# Mutating an antibody Fv against ribosomal protein L22e

The starting design was an antibody Fv, made of a VH and a VL chain, directed at ribosomal protein L22e from Dikarya.

Target sequence: MTSTTQKFFVDFKKPATDGVFDGPAFEKFLHDRIKVAGRAGQLGDKIKIQSEGVHKLSVSSTIPFSKRYLKYLTKKFLKKHQIRNYIRVIASSKNTYELRYFVVDEQDPEDDDDAAP

Starting design: VH: EVQLLESGGGLVQPGGSLRLSCAASGFTFGDYFMSWVRQAPGKGLEWVSSIDAGGDDTYYADSVKGRFTISRDNSKNTLYLQMNSLRAEDTAVYYCARGGPPSSGHLYDLDVWGQGTTVTVSS VL: QAVLTQPASLSASPGASASLTCTLRSGIRVPRKAVYWYQQKPGSPPQYLLRYATDFNKQQGSGVPSRFSGSKDASANAGILLISGLQSEDEADYYCMIVDDDAMVFGGGTKLTVL

Predicted complex (target, then binder):
Amino acid sequence: MTSTTQKFFVDFKKPATDGVFDGPAFEKFLHDRIKVAGRAGQLGDKIKIQSEGVHKLSVSSTIPFSKRYLKYLTKKFLKKHQIRNYIRVIASSKNTYELRYFVVDEQDPEDDDDAAP
Amino acid sequence: EVQLLESGGGLVQPGGSLRLSCAASGFTFGDYFMSWVRQAPGKGLEWVSSIDAGGDDTYYADSVKGRFTISRDNSKNTLYLQMNSLRAEDTAVYYCARGGPPSSGHLYDLDVWGQGTTVTVSS
Amino acid sequence: QAVLTQPASLSASPGASASLTCTLRSGIRVPRKAVYWYQQKPGSPPQYLLRYATDFNKQQGSGVPSRFSGSKDASANAGILLISGLQSEDEADYYCMIVDDDAMVFGGGTKLTVL
Repeated sequence: MTSTTQKFFVDFKKPATDGVFDGPAFEKFLHDRIKVAGRAGQLGDKIKIQSEGVHKLSVSSTIPFSKRYLKYLTKKFLKKHQIRNYIRVIASSKNTYELRYFVVDEQDPEDDDDAAP
Repeated sequence: EVQLLESGGGLVQPGGSLRLSCAASGFTFGDYFMSWVRQAPGKGLEWVSSIDAGGDDTYYADSVKGRFTISRDNSKNTLYLQMNSLRAEDTAVYYCARGGPPSSGHLYDLDVWGQGTTVTVSS
Repeated sequence: QAVLTQPASLSASPGASASLTCTLRSGIRVPRKAVYWYQQKPGSPPQYLLRYATDFNKQQGSGVPSRFSGSKDASANAGILLISGLQSEDEADYYCMIVDDDAMVFGGGTKLTVL
């Protein structure tokens, strides 16, 4: 019996190229904040975070891990780094979020509070 | 110990060509984003061209597109700039500059510069 | 309008502070850009000083004293280089830079004189 692996991506090319998004810091943030059995930072072999080139990373999981949870953590990182007001977390495909700037006079109407899912 | 050394500058007539080289040492050259930046006499800095670590993606200032070609040979730790159809306004000191450490994710720091090589385009 | 505008010159006394500005043109928003700073002394190549995006995303160049710091003034759409405790060796040209559409764009430079 093979375990089912979910894999999600965050593409941060535009803000990283502009210098306002720190990919290595984001990778460490995800490692430290993702909870397994209620304990943050203890991923074991259940959660794997990898760079996928210079401007994208992946989160692979053999335990329940939602795309929405990844969005929540990404927004929390953006807020910690004082760029949340400038950058939206947009579903660009089934398994991928893309970080985009707000368009002039547009706000993200679907953004939740920073409450954990 | 990290060093960049430019060469290949000289005097050339308008319409001529030159090939600049930048020899790198003291670091793993093939891991770094690399750039050329120039400075005309008495003027400010002007970015010319950049190339990613693998040599797959190249970038050019509008003023040099179609005339200049950036390349690299990672086996020789050398960055190149082929300059064709040279004009008087290309007269400058040309600097080779290294991006930030690959592990940092910050490619554009330009944290190490060479001493520059002088290109003079004059009749 | 130039992409980045810096005053051509600035003078300040030893021991004082200098605040060097780098104003982005109105189509480019300073909260969305890291601002890079370089120092150049006569006859020498430029030297990387620092990058500033936010207080949580910044980097001091190797060997650059902590009296050099970066910030932003969003209301003026500007990056700021602050040099405190000015010393005679701080007399130099200072350039700001941003990355815009995969292009590195430098300001025209500010000549800082320490009198």

All structures and outcomes described here were computed, and none was measured in an experiment. Residues are numbered sequentially along each chain, not by an antibody scheme, and binder residues carry the prefix VH or VL.

The Fv met the target mainly through VL. In CDR-L1, VL K33 formed a salt bridge with target D18, while VL A34 hydrogen-bonded to that residue's backbone and lay against target G19. VL P31 rested on target Y86, and VL R32 engaged target Y101 and F102. In CDR-L2, VL A53 touched target V20, VL N57 hydrogen-bonded to the backbone of target G19 and V20, and VL F56 covered target H81 and Q82. From CDR-H3, VH H106, L107 and Y108 met target D22, V54 and T17, respectively.

At each step, a script mutated the incumbent, meaning the best design so far, and the variant was compared with it.

## Step 1: VL P31R

VL P31R was predicted to be neutral, and the starting design remained the incumbent. Arginine lay against target Y86 as proline had, and added a hydrogen bond to it through the binder's backbone. Replacing proline frees a backbone NH but also loosens a loop, so the two effects may have cancelled.

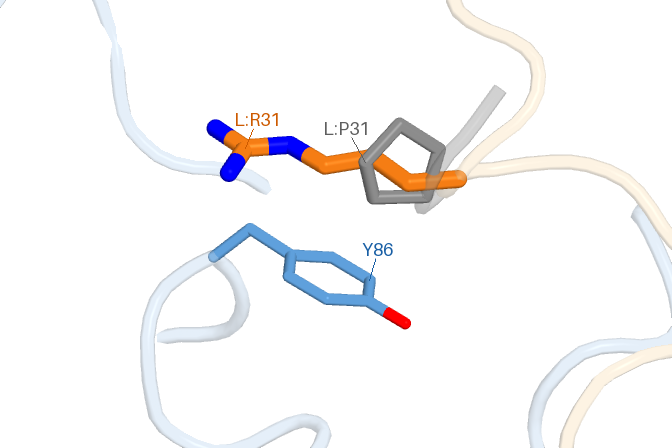
VL P31R beside target Y86, with the old side chain in gray, the new one in orange and the target in blue. Only one of the repeated predictions is pictured each time, with dashes for its possible hydrogen bonds; the text counts only contacts that most of the models share.

## Step 2: VL F56H

The prediction for VL F56H was deleterious, so phenylalanine stayed. It had packed against target H81 and Q82, with its backbone hydrogen-bonded to H81. The histidine variant could not be placed reliably on the target. A smaller, more polar ring plausibly covered this patch less well.

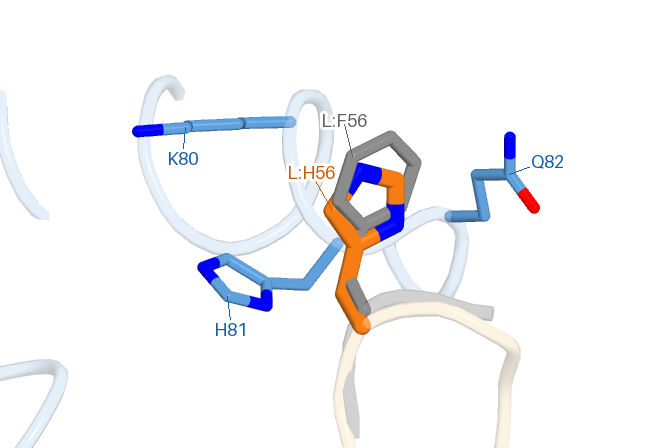
VL F56H with target K80, H81 and Q82.

## Step 3: VH Y108R

VH Y108R was predicted to be beneficial, and the variant became the incumbent. Tyrosine had rested against target T17, which arginine only grazed, while VL V99 in CDR-L3 gained a contact with that threonine. The benefit may therefore have come from the way the neighbouring loops settled, since arginine's own contacts did not explain it.

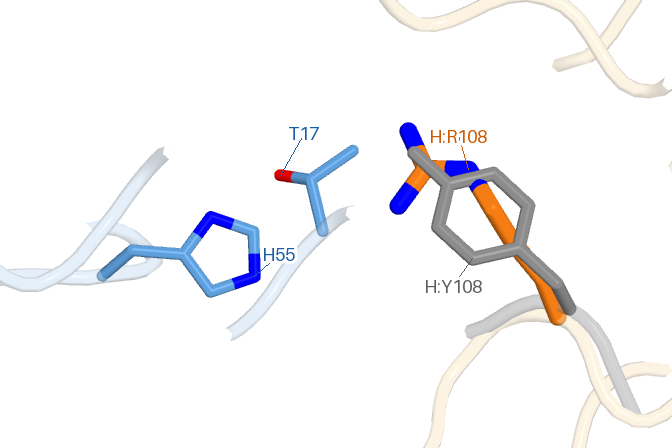
VH Y108R with target T17 and H55.

## Step 4: VH R108Y and VL P31G

Together, VH R108Y and VL P31G were predicted to be strongly deleterious, and neither was kept. The restored tyrosine lay against target T17 again. Glycine only brushed target V20 and Y86, giving up proline's packing on Y86, although VL R32 now reached that ring.

The reversion undid the previous gain. Glycine, which has no side chain to pack and makes a loop more flexible, probably added to the cost, but it was not compared with the incumbent on its own.

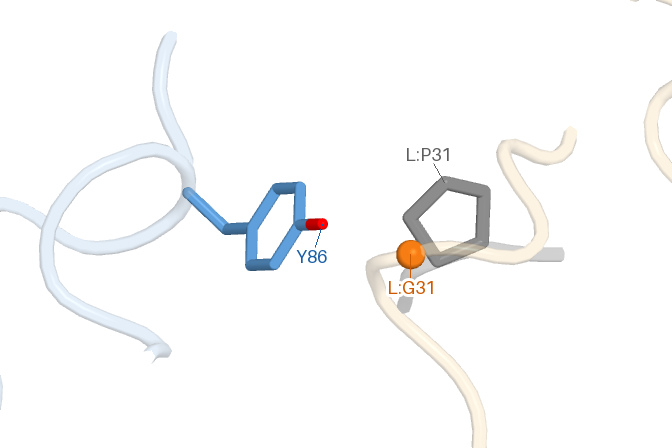
VL P31G with target Y86.

## Step 5: VL R29G

A strongly deleterious effect was predicted for VL R29G, which was discarded. This CDR-L1 arginine had made no consistent contact with the target, yet the glycine variant had no dependable docked position. Direct contacts offered no explanation. One possibility is that glycine unsettled the loop presenting VL residues 31 to 34.

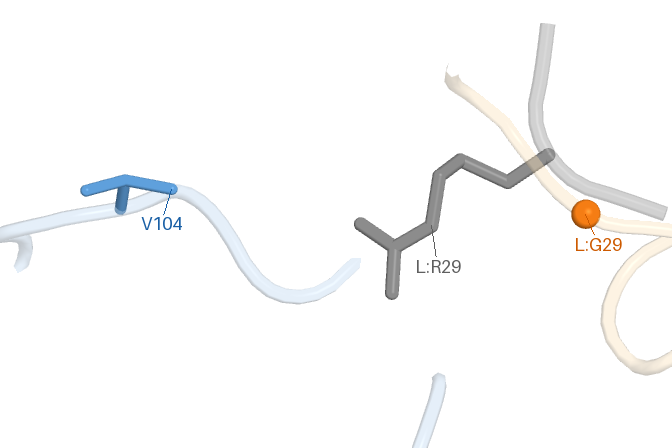
VL R29G with target V104.

## Step 6: VL N57P

VL N57P was predicted to be deleterious, and the incumbent stood. Asparagine had hydrogen-bonded to the backbone of target G19 and V20, whereas proline made only glancing contact with target H81. VL R51 picked up a bond to the backbone of target G19, apparently without making up the loss. An amide side chain suits exposed peptide groups, and proline cannot donate a hydrogen bond at all.

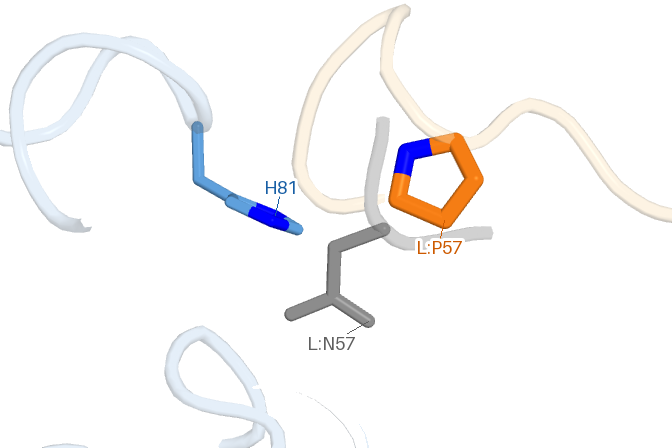
VL N57P with target H81, the old binder superimposed on the new pose.

## Step 7: VL P31E

The mutation VL P31E came out as neutral in the prediction, so proline was retained. Glutamate preserved the packing against target Y86. With proline, arginine and glutamate all faring alike, charge seemed to matter little here. What they shared, and glycine lacked, was a stretch of side-chain carbon to lay against the ring.

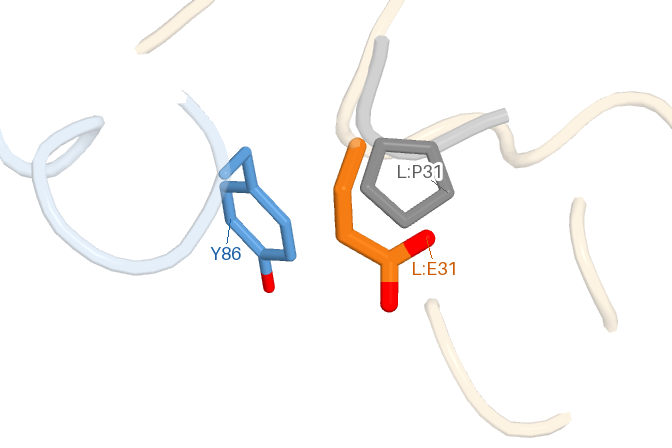
VL P31E with target Y86.

## Step 8: VH H106N

Predicted to be deleterious, VH H106N was not carried forward. Histidine had packed against target D22, but asparagine held no lasting contact with the target. Both side chains can form hydrogen bonds, so the loss suggested that the ring's size and reach mattered more than its polarity.

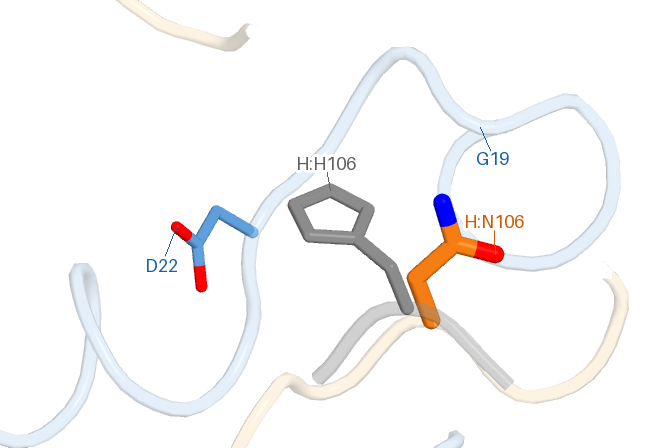
VH H106N with target G19 and D22.

## Step 9: VH R108K

VH R108K was predicted to be strongly deleterious, and arginine stayed. Although arginine had only skimmed target T17, the lysine variant's placement was uncertain. Positive charge alone evidently did not account for arginine's advantage over tyrosine. Its flat guanidinium group may have supported the loop in a way lysine could not, but the contacts left this unresolved.

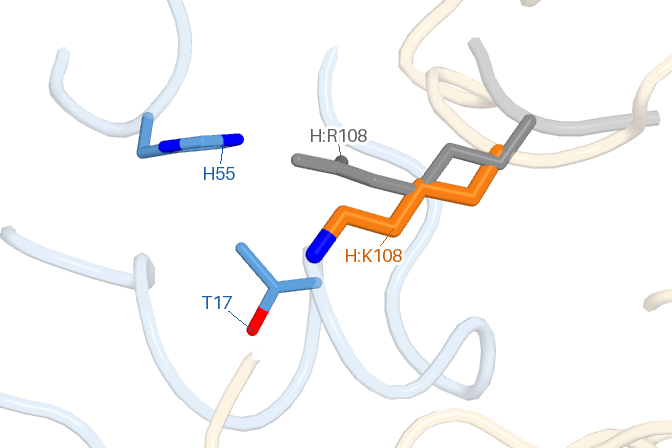
VH R108K with target T17 and H55.

## Step 10: VL A34H

For VL A34H the prediction was strongly deleterious, leaving the incumbent unchanged. Alanine had sat against target G19 and shared a backbone-to-backbone hydrogen bond with target D18. No convincing arrangement of the complex emerged with histidine. Backbones this close leave little space, and the ring was probably too large for it.

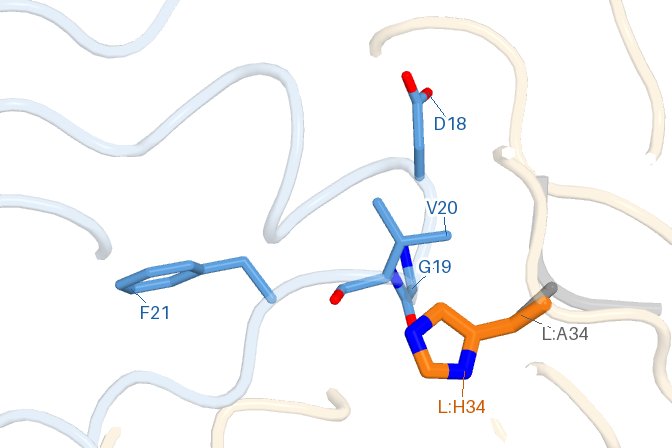
VL A34H with target D18, G19, V20 and F21, the variant superimposed on the earlier design's pose.

## Step 11: VL R32F and VL T54N

The pair VL R32F and VL T54N was predicted to be beneficial, and both entered the incumbent. Phenylalanine kept arginine's packing and backbone hydrogen bond with target Y101. It lost the bond to the backbone of target F102 but gained packing against target Y86. In CDR-L2, threonine had lightly touched target H81, Q82 and I83, whereas asparagine hydrogen-bonded to the backbone of H81.

An aromatic ring suits a pair of tyrosines, and an amide suits exposed backbone. Either could have helped, and because they arrived together, neither could be given the credit.

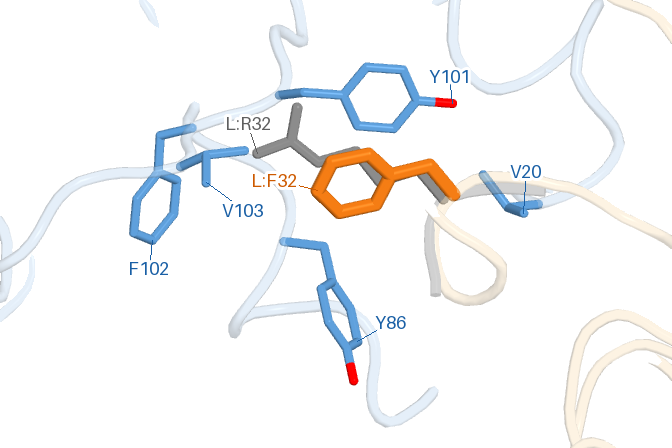
VL R32F with target V20, Y86, Y101, F102 and V103.

## Step 12: VL K33N and VL F56H

Combining VL K33N with VL F56H was predicted to be strongly deleterious, and both were dropped. Lysine had packed and formed a salt bridge with target D18, despite lying near the like charge of target K14. Phenylalanine had covered target H81 and Q82. The double mutant could not be positioned with confidence.

VL F56H had already been deleterious alone. Losing the salt bridge may have deepened the penalty, but the incumbent had since changed, and VL K33N was not tried separately.

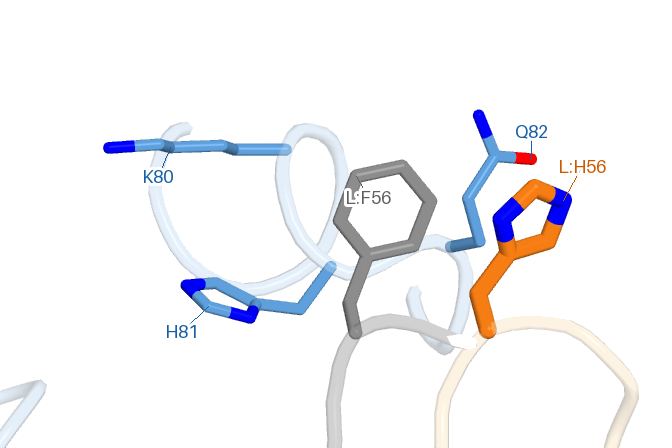
VL F56H with target K80, H81 and Q82.

## Step 13: VL F32S

VL F32S was predicted to be deleterious, so phenylalanine remained. Serine kept both the backbone hydrogen bond and the packing with target Y101 but did not reach target Y86. VL K33 also no longer lay close to target K14, though any relief of repulsion was insufficient. The result suggested that a side chain spanning both tyrosines was worth having.

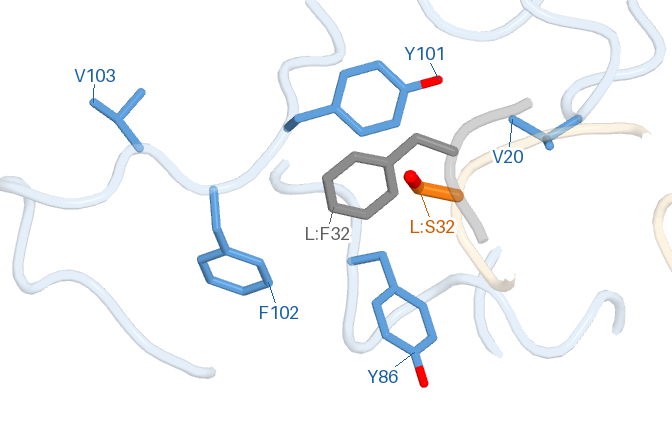
VL F32S with target V20, Y86, Y101, F102 and V103.

## Step 14: VH H106F

A beneficial effect was predicted for VH H106F, which joined the incumbent. By this stage histidine made only slight contact with target G19, F21 and D22, and phenylalanine packed against all of them. The larger, nonpolar ring probably fitted this loop surface more fully. That reading also matched the poorer outcome with the smaller, polar asparagine.

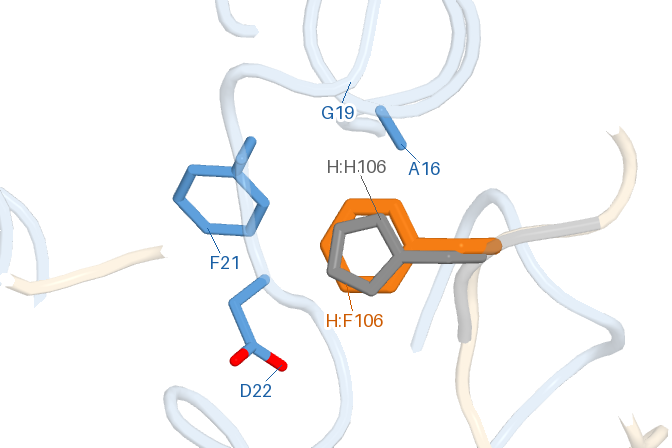
VH H106F with target A16, G19, F21 and D22.

## The design with VH H106F, VH Y108R, VL R32F and VL T54N

The best design overall carried these four mutations. It was predicted to be far better than the start, and its interface was modelled with confidence.

Final design: VH: EVQLLESGGGLVQPGGSLRLSCAASGFTFGDYFMSWVRQAPGKGLEWVSSIDAGGDDTYYADSVKGRFTISRDNSKNTLYLQMNSLRAEDTAVYYCARGGPPSSGFLRDLDVWGQGTTVTVSS VL: QAVLTQPASLSASPGASASLTCTLRSGIRVPFKAVYWYQQKPGSPPQYLLRYANDFNKQQGSGVPSRFSGSKDASANAGILLISGLQSEDEADYYCMIVDDDAMVFGGGTKLTVL

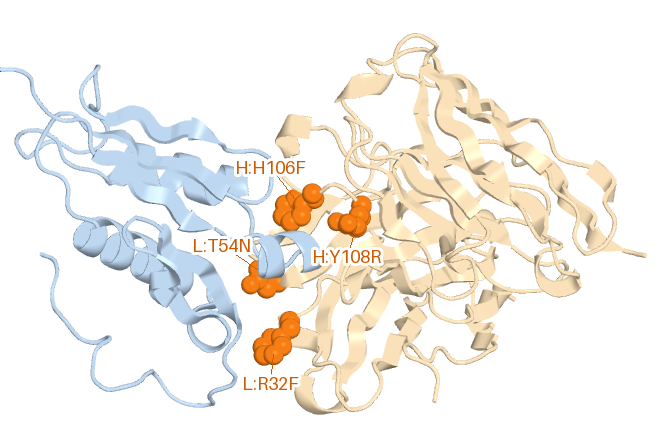
The whole final complex, with the target in pale blue, the binder in pale orange and the side chains that differ from the start as orange spheres.

## What the target wants from a binder

Along target residues 17 to 22, the predictions favored a close fit to the backbone. This meant a small residue at VL 34, a hydrogen-bonding amide at VL 57 and a nonpolar aromatic ring at VH 106. Complementary charges accompanied this fit in the final model, where VL K33 paired with target D18 and VL D101 with target K14. VL A53, VL V99 and VH L107 packed against target V20, T17 and V54, respectively, although neither these positions nor the salt bridges were tested individually.

At target Y86 and Y101, the predictions favored phenylalanine at VL 32, while VL 31 accepted proline or a long side chain of either charge. At target H81 and Q82, they favored phenylalanine over histidine at VL 56. Asparagine at VL 54 bonded to the target backbone nearby, though its separate value remained unknown.

The predictions argued against bulk at VL 34, proline at VL 57, and smaller polar replacements for the interface rings. They also disfavored glycine at VL 29, and possibly at VL 31, and preferred arginine to tyrosine or lysine at VH 108. Having little contact with the target did not make a position safe to change.